# A nanobody against ribosome hibernation promoting factor

A valine on a β-strand of the target lies at the centre of this site, where two loops of the starting nanobody meet. The target is ribosome hibernation promoting factor from Planctomycetota, possibly a single domain of the full protein. All structures and outcomes here come from computational prediction, and none has been measured in a laboratory.

Target sequence: MSALENITIVARHLEITEAIKNYALQKAQKIKKFFEWILQIQVTLDIDGDNSHRAEMIVSVSRGPAMVAVASNPDMYRSIDLVVDKIEAQLKKHKGKIQTKIVRRKKPSTTETEGLESGAGA

Starting nanobody: QVQLQESGGGLVQAGGSLRLSCAASGTTSRIDFMGWYRQAPGKERELVAGILSSGITIYADSVKGRFTISRDNAKNTVYLQMNSLKPEDTAVYYCAVGVGGFTTDDDAADYWGQGTQVTVSS

Predicted starting complex, target first:
């Protein structure tokens, strides 16, 4: 049941439990499956000063720069939830941009032709 | 609440270099992100480079290997060293700062500088 390839969970300056690692993996896996043009997800879990658990999520996509979200909270689970929400908002906005430039092409070496949009008229 | 002072733009020949700087003042909150976006005439604002409080850097694909972002935490100042400049780099460059959580969305930074023009002639 591990995450799909190209999902990396990294801990810096702290030890994380398997529960937290699996929580982050599960969230990243759902995002990657839902947005098929995602190439890679890295989640970095860190502690930054007094009782501040920092989560970073970096999402590489087939077109455009990587998307980043950062959040901090005394509860690491909350920080993960916040960055996931922020990344989803960016991904939905990006999906809209892809939808306006849809080109039906078959190029085995590229990923430009995906049925990712949930509705052409959306 | 946060004030951003940008400097370092100007006119340069293709192949040349410029160094942008942006100093943030007036914050009582932790700065999670400092970075640069750019907007060319008739185009949407796009992320160029960012540096997180963790020290992790991100770059647009079009500038990787040519631009280097760095941060001086004592001065709350971010720098963008731009080498091997191309006419395609011509744009207004905006300093952007995220506090208390951040996303790289093209309209989501908490604070923005006034912009500095970079013009690269062939």
């Amino acid at each position: 049941m591990s995450a799909l390839e190209n999902i990396t969970i990294v801990a810096r300056h702290l030890e994380i439990t398997e529960a937290i690692k699996n929580y982050a993996l599960q969230k990243a896996q759902k995002i990657k499956k839902f947005f098929e043009w995602i190439l890679q997800i890295q989640v970095t879990l860190d502690i930054d000063g007094d009782n501040s658990h920092r989560a970073e999520m970096i999402v590489s996509v087939s077109r455009g720069p990587a998307m980043v979200a950062v959040a901090s909270n005394p509860d690491m689970y909350r920080s993960i939830d916040l960055v996931v929400d922020k990344i989803e908002a960016q991904l939905k906005k990006h999906k809209g941009k892809i939808q306006t430039k849809i080109v039906r092409r078959k190029k085995p070496s590229t990923t430009e032709t995906e049925g990712l949009e949930s509705g052409a008229g959306a | 609440q946060v004030q951003l002072q940008e400097s370092g733009g100007g006119l340069v020949q293709a192949g040349g270099s410029l160094r942008l700087s942006c100093a943030a003042s007036g914050t009582t909150s932790r700065i999670d992100f400092m970075g640069w976006y750019r907007q060319a005439p008739g185009k949407e604002r796009e992320l160029v480079a960012g540096i997180l409080s963790s020290g992790i850097t991100i770059y647009a694909d079009s500038v990787k290997g040519r631009f280097t972002i760095s941060r001086d935490n004592a001065k709350n100042t971010v720098y963008l060293q731009m080498n091997s400049l191309k006419p395609e780099d011509t744009a207004v460059y905006y300093c952007a700062v995220g506090v208390g959580g951040f996303t790289t969305d093209d309209d989501a930074a908490d604070y923005w500088g006034q912009g500095t023009q970079v013009t690269v002639s062939s």

Numbering runs sequentially along each chain and follows no antibody scheme.

The valine is target V68. Binder L52 and I58 in CDR2 rest against it, while T104 and F102 in CDR3 pair their backbones with V68 and its neighbour V70. To one side, a target helix presents K86, Q90, K93 and K97 to CDR3. To the other, the sheet carries charged residues, including R12, D48, R54 and E56.

## Round 1: L52Y

L52Y, in CDR2, ranks far worse than the starting design. The leucine packs against target V68, whereas the tyrosine variant yields no reliable binding pose. A larger, rigid ring probably does not fit here, though without a trustworthy model no particular clash can be blamed. Leucine stays.

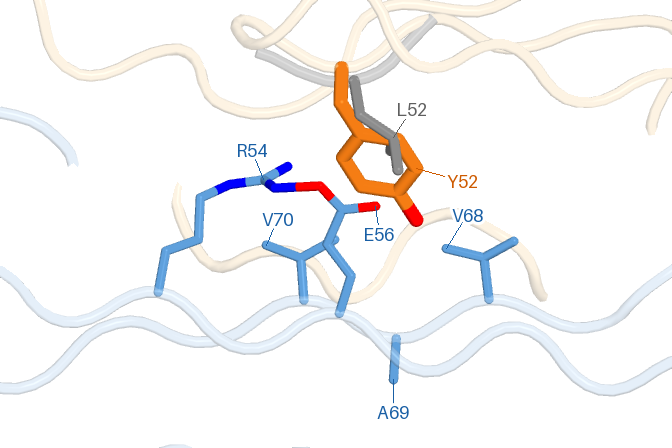
L52Y, laid onto the earlier pose near target E56, V68 and V70, with the old side chain gray, the new one orange and target residues blue. Each close-up shows one of several predicted models, with close polar atoms joined by dashes; the discussion ignores those that don't recur across predictions.

## Round 2: D105E

With D105E in CDR3, predicted affinity is essentially unchanged. The aspartate lies against target K93 and forms a salt bridge with it, while the longer glutamate leans on Q90 instead. Either the new contact compensates or this bridge contributes little. D105 is retained.

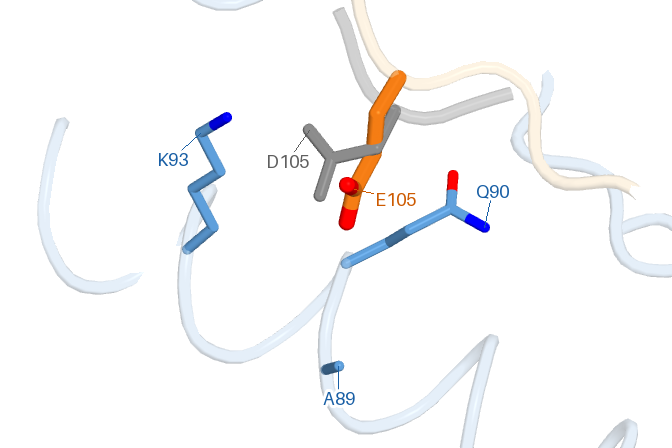
D105E beside target A89, Q90 and K93.

## Round 3: G101T

G101T raises predicted affinity and becomes the best design so far. The CDR3 glycine only grazes target V70, but threonine has a side chain to set against K86 on the helix. The gain may come from that added surface, or from restraining a loop that glycine leaves flexible.

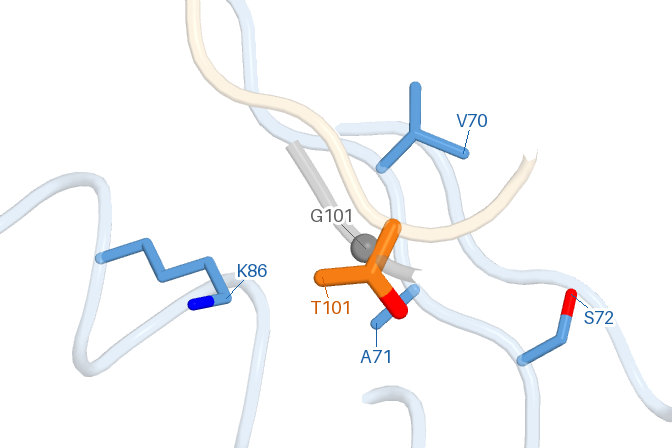
G101T among target V70, A71, S72 and K86.

## Round 4: T103S

T103S ranks level with the best design so far and is not adopted. Both threonine and serine fit against target A69 and K86, between strand and helix. The methyl group that distinguishes them appears dispensable.

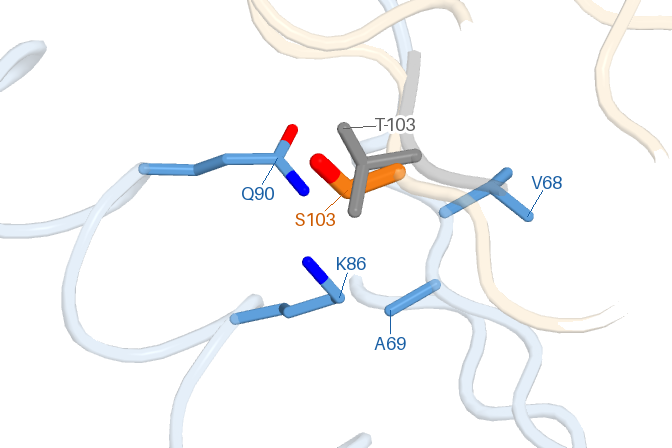
T103S with target V68, A69, K86 and Q90.

## Round 5: D32E

D32E, in CDR1, makes no appreciable difference to the ranking. Glutamate preserves the salt bridge to target R54 and also reaches V70. Elsewhere, binder R30, L52 and S53 gain contacts, while binder I58 leaves target A66 and T101 leaves K86. These changes may cancel out, and D32 remains.

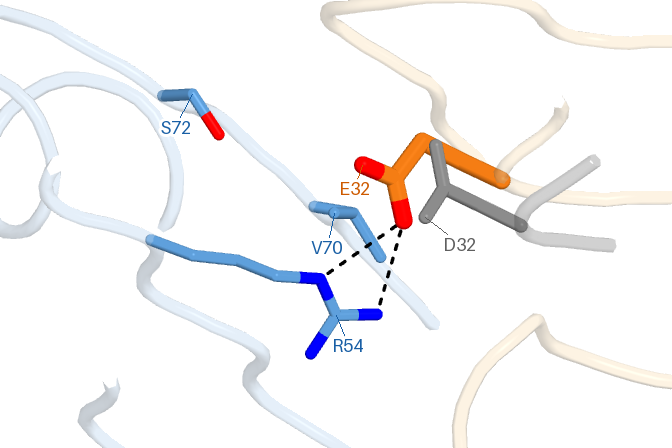
D32E near target R54, V70 and S72.

## Round 6: G100A

Predicted affinity is lower with G100A, so the glycine stays. Either residue at this CDR3 position merely brushes target V70, and the variant even gains a salt bridge from binder R30 to target D46. The contacts do not explain the loss. The loop may need a backbone conformation that glycine adopts more easily.

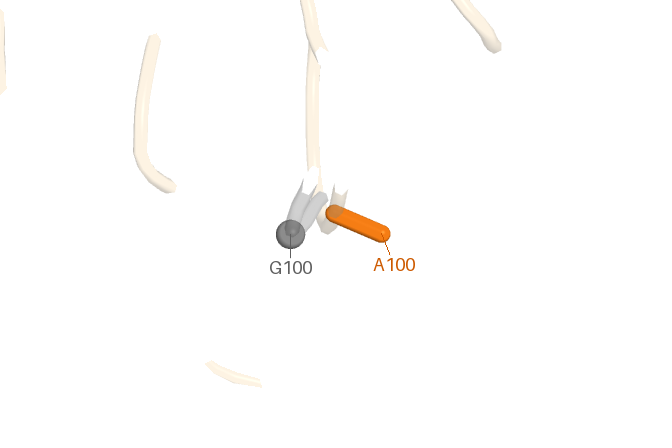
G100A, with no target residue close enough to be drawn.

## Round 7: S54R

S54R ranks better and is carried forward alongside G101T. In the preceding model, this CDR2 serine makes only glancing contact with target R12. Arginine extends across the sheet to form a salt bridge with target E56 and a hydrogen bond with T44.

These bonds seem to outweigh two costs: the new positive charge sits near the target's own R12 and R54, and binder T104 loses its hydrogen bond to target Q90.

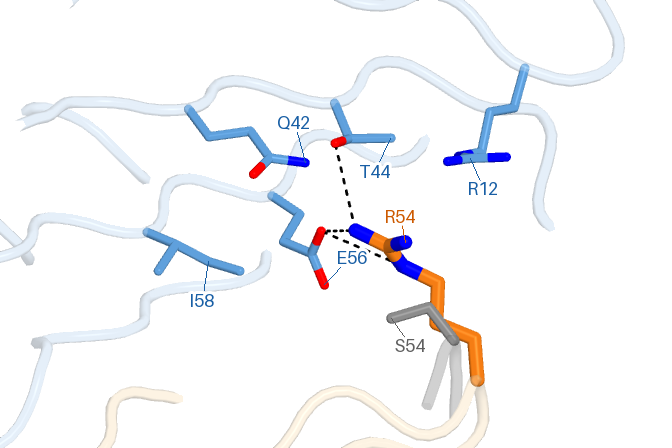
S54R facing target R12, Q42, T44, E56 and I58.

## Round 8: R54L

Replacing the binder's new arginine, R54L, lowers predicted affinity sharply. Leucine lies against target R12 and removes the like-charge pairing, but it cannot bond with E56 or T44. Binder D32 and L52 pick up some packing, while T101 and F102 lose contact with target A71 and V68, respectively.

Since arginine outranks both serine and leucine, this position seems to reward a long, positive side chain that can reach E56. Arginine is kept.

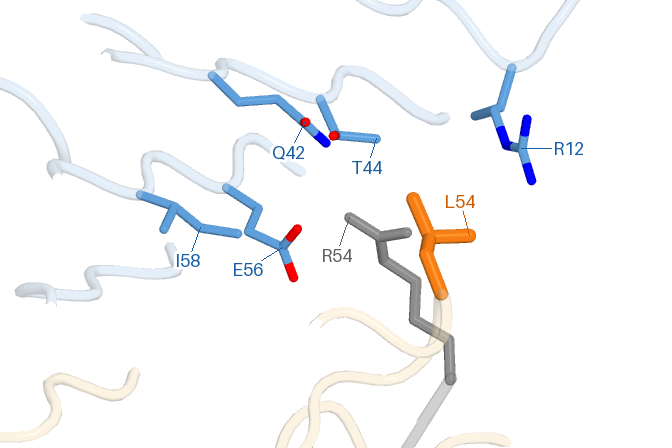
Binder R54L facing target R12, T44, E56 and I58.

## Round 9: A109L

A109L gives higher predicted affinity and joins the best design so far. Neither residue at this CDR3 position touches the target consistently, and the only contact change is that binder F102 stops packing on target V68. The interface therefore offers no explanation. Leucine might support the loop from within the nanobody, but that is conjecture.

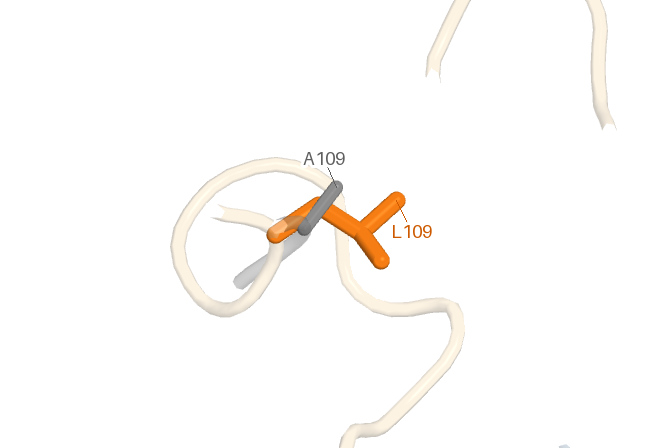
A109L, with no target residue near enough to appear.

## Round 10: D105E

D105E, tried on the updated design, again leaves the ranking about where it was. Here the aspartate contacts target Q90 and K93. Glutamate keeps the Q90 contact and the K93 salt bridge, giving up only the packing against that lysine. Acid length appears to matter little beside this helix, and D105 stays.

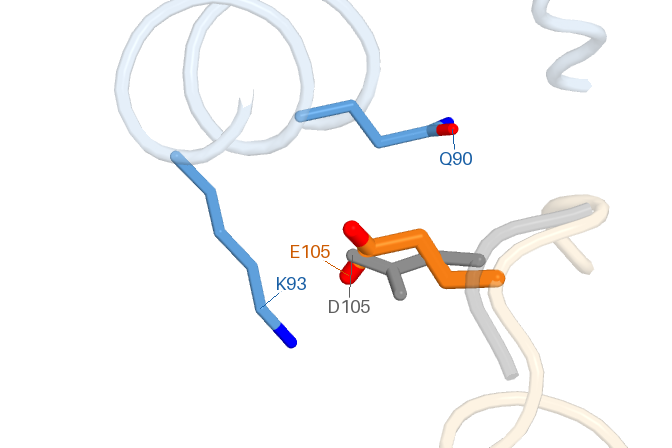
D105E next to target Q90 and K93.

## Round 11: F102D

F102D ranks worse and is dropped. Phenylalanine covers target V70 while its backbone hydrogen-bonds to the same residue. Aspartate loses both interactions and forms a salt bridge with target R54, and the whole pose shifts.

Binder I58 and T103 find new contacts, but binder D32 loses its own bridge to target R54, binder R54 lets go of target T44, and T101 leaves A71. The new acid apparently takes over an existing charge partner at the expense of the strand pairing.

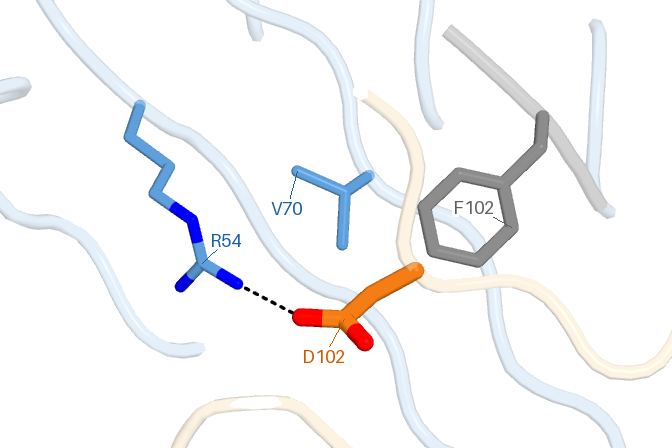
F102D near target R54 and V70, with the old binder laid onto the new pose.

## Round 12: I58M/T103S

Together, I58M/T103S raise predicted affinity, and both enter the best design so far. Binder I58 in CDR2 touches only target A66 at this stage, whereas the longer, more flexible methionine spreads over P65, A66 and V68. S103 keeps the threonine's contacts with target A69 and K86, and binder T104 regains its hydrogen bond to Q90.

Broader nonpolar coverage is a plausible reason, given that T103S was neutral in an earlier design. However, I58M is never tested alone, so the credit belongs to the pair.

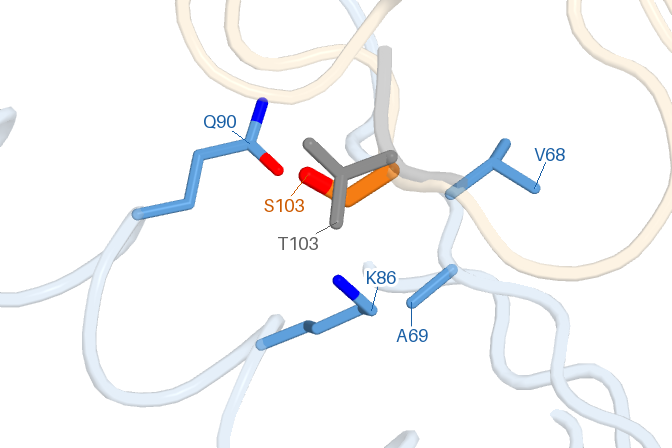
T103S, one of the two substitutions, with target V68, A69, K86 and Q90.

## Round 13: T104K

Predicted affinity is much lower with T104K. Besides pairing its backbone with target V68, the threonine packs on that valine and makes further hydrogen bonds to its backbone and to Q90. Lysine keeps the backbone pairing and lies along A66, M67 and V68, but loses both additional bonds.

Binder M58 also comes away from target P65 and A66, and framework E44 loses a salt bridge to target K97. A long cation likely suits this spot poorly, displacing a neighbour and adding positive charge near a lysine-rich helix. Threonine is retained.

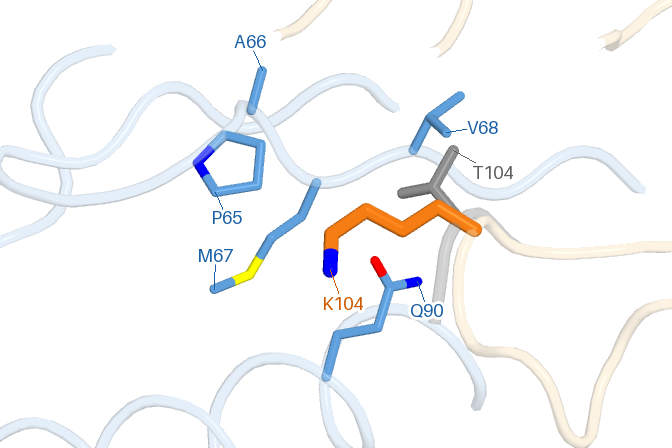
T104K alongside target P65, A66, M67, V68 and Q90.

## Round 14: L52G

L52G ranks worse than the best design so far. Leucine spans target I58 and V68, and glycine makes no lasting contact. Three salt bridges also disappear: binder E44 to target K97, binder R54 to E56, and binder D106 to K93. Taken with the tyrosine result, this suggests a space that needs filling but has a size limit. L52 stays.

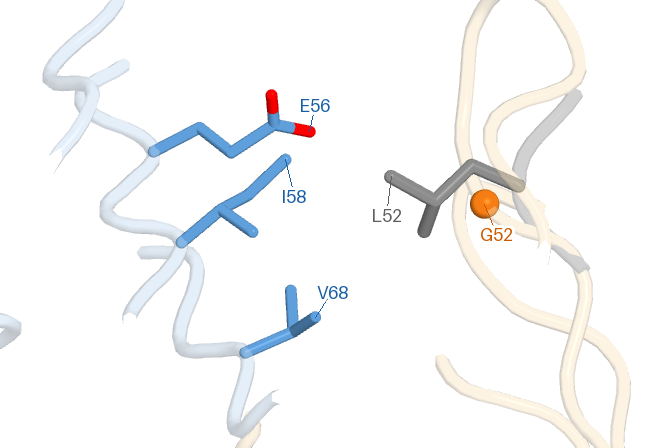
L52G over target E56, I58 and V68.

## Round 15: T101S

T101S has no clear effect on predicted affinity, and threonine is kept. By now, T101 packs on target A71 and K86 and hydrogen-bonds to the backbone of S72. Serine retains only the hydrogen bond, and binder R30 loses its salt bridge to target D48. Threonine's advantage over glycine may thus owe more to its hydroxyl or to loop restraint than to packing.

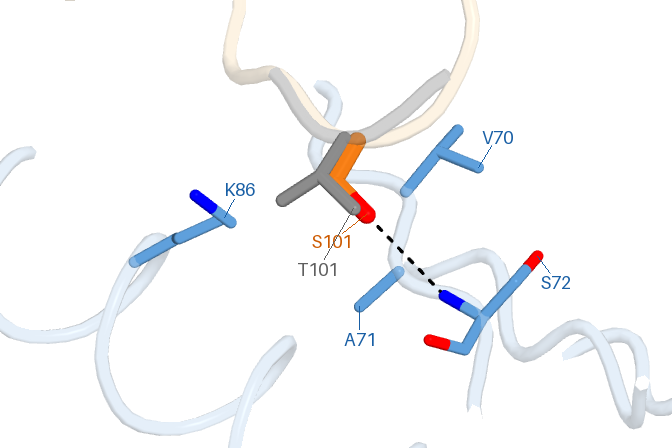
T101S near target A71, S72 and K86, with the old binder laid onto the new pose.

## The resulting design

The best design overall comes from round 12 and carries S54R/I58M/G101T/T103S/A109L. It ranks far better than the start, and its interface is predicted with confidence.

Final nanobody: QVQLQESGGGLVQAGGSLRLSCAASGTTSRIDFMGWYRQAPGKERELVAGILSRGITMYADSVKGRFTISRDNAKNTVYLQMNSLKPEDTAVYYCAVGVGTFSTDDDALDYWGQGTQVTVSS

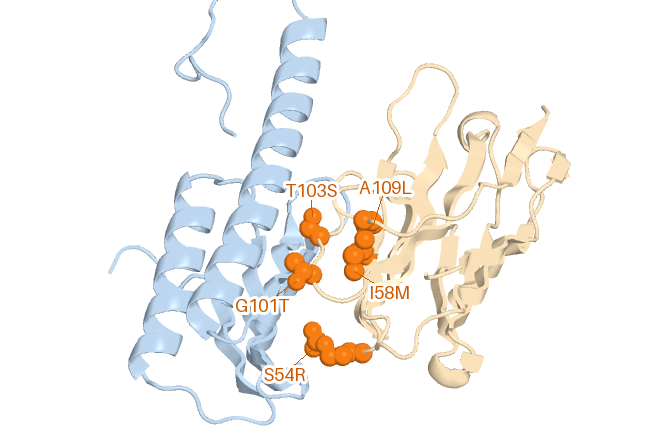
The whole final complex, with the target pale blue, the binder pale orange and side chains that differ from the start as orange spheres.

## What this target wants

The predictions favor a binder that pairs CDR3 with the target strand at V68 and V70. That means a small hydrogen-bonding residue like threonine at binder position 104, phenylalanine over the valine at 102, and threonine or serine at 101 and 103. Glycine is preferred to alanine at 100 and leucine to alanine at 109, for reasons the contacts leave open.

In CDR2, they favor a medium aliphatic residue at 52 against target I58 and V68, and arginine at 54 to reach target E56. Methionine at 58 covers target P65, A66 and V68, though its support comes only in combination with T103S. Around this core, binder acids at 32 and 105 face target R54 and K93, and either aspartate or glutamate serves.

The predictions argue against a bulky ring or a missing side chain at binder position 52, leucine at 54, an acid at 102 and lysine at 104. A new salt bridge or extra packing is unlikely to pay when it disturbs the hydrogen bonds along the central strand.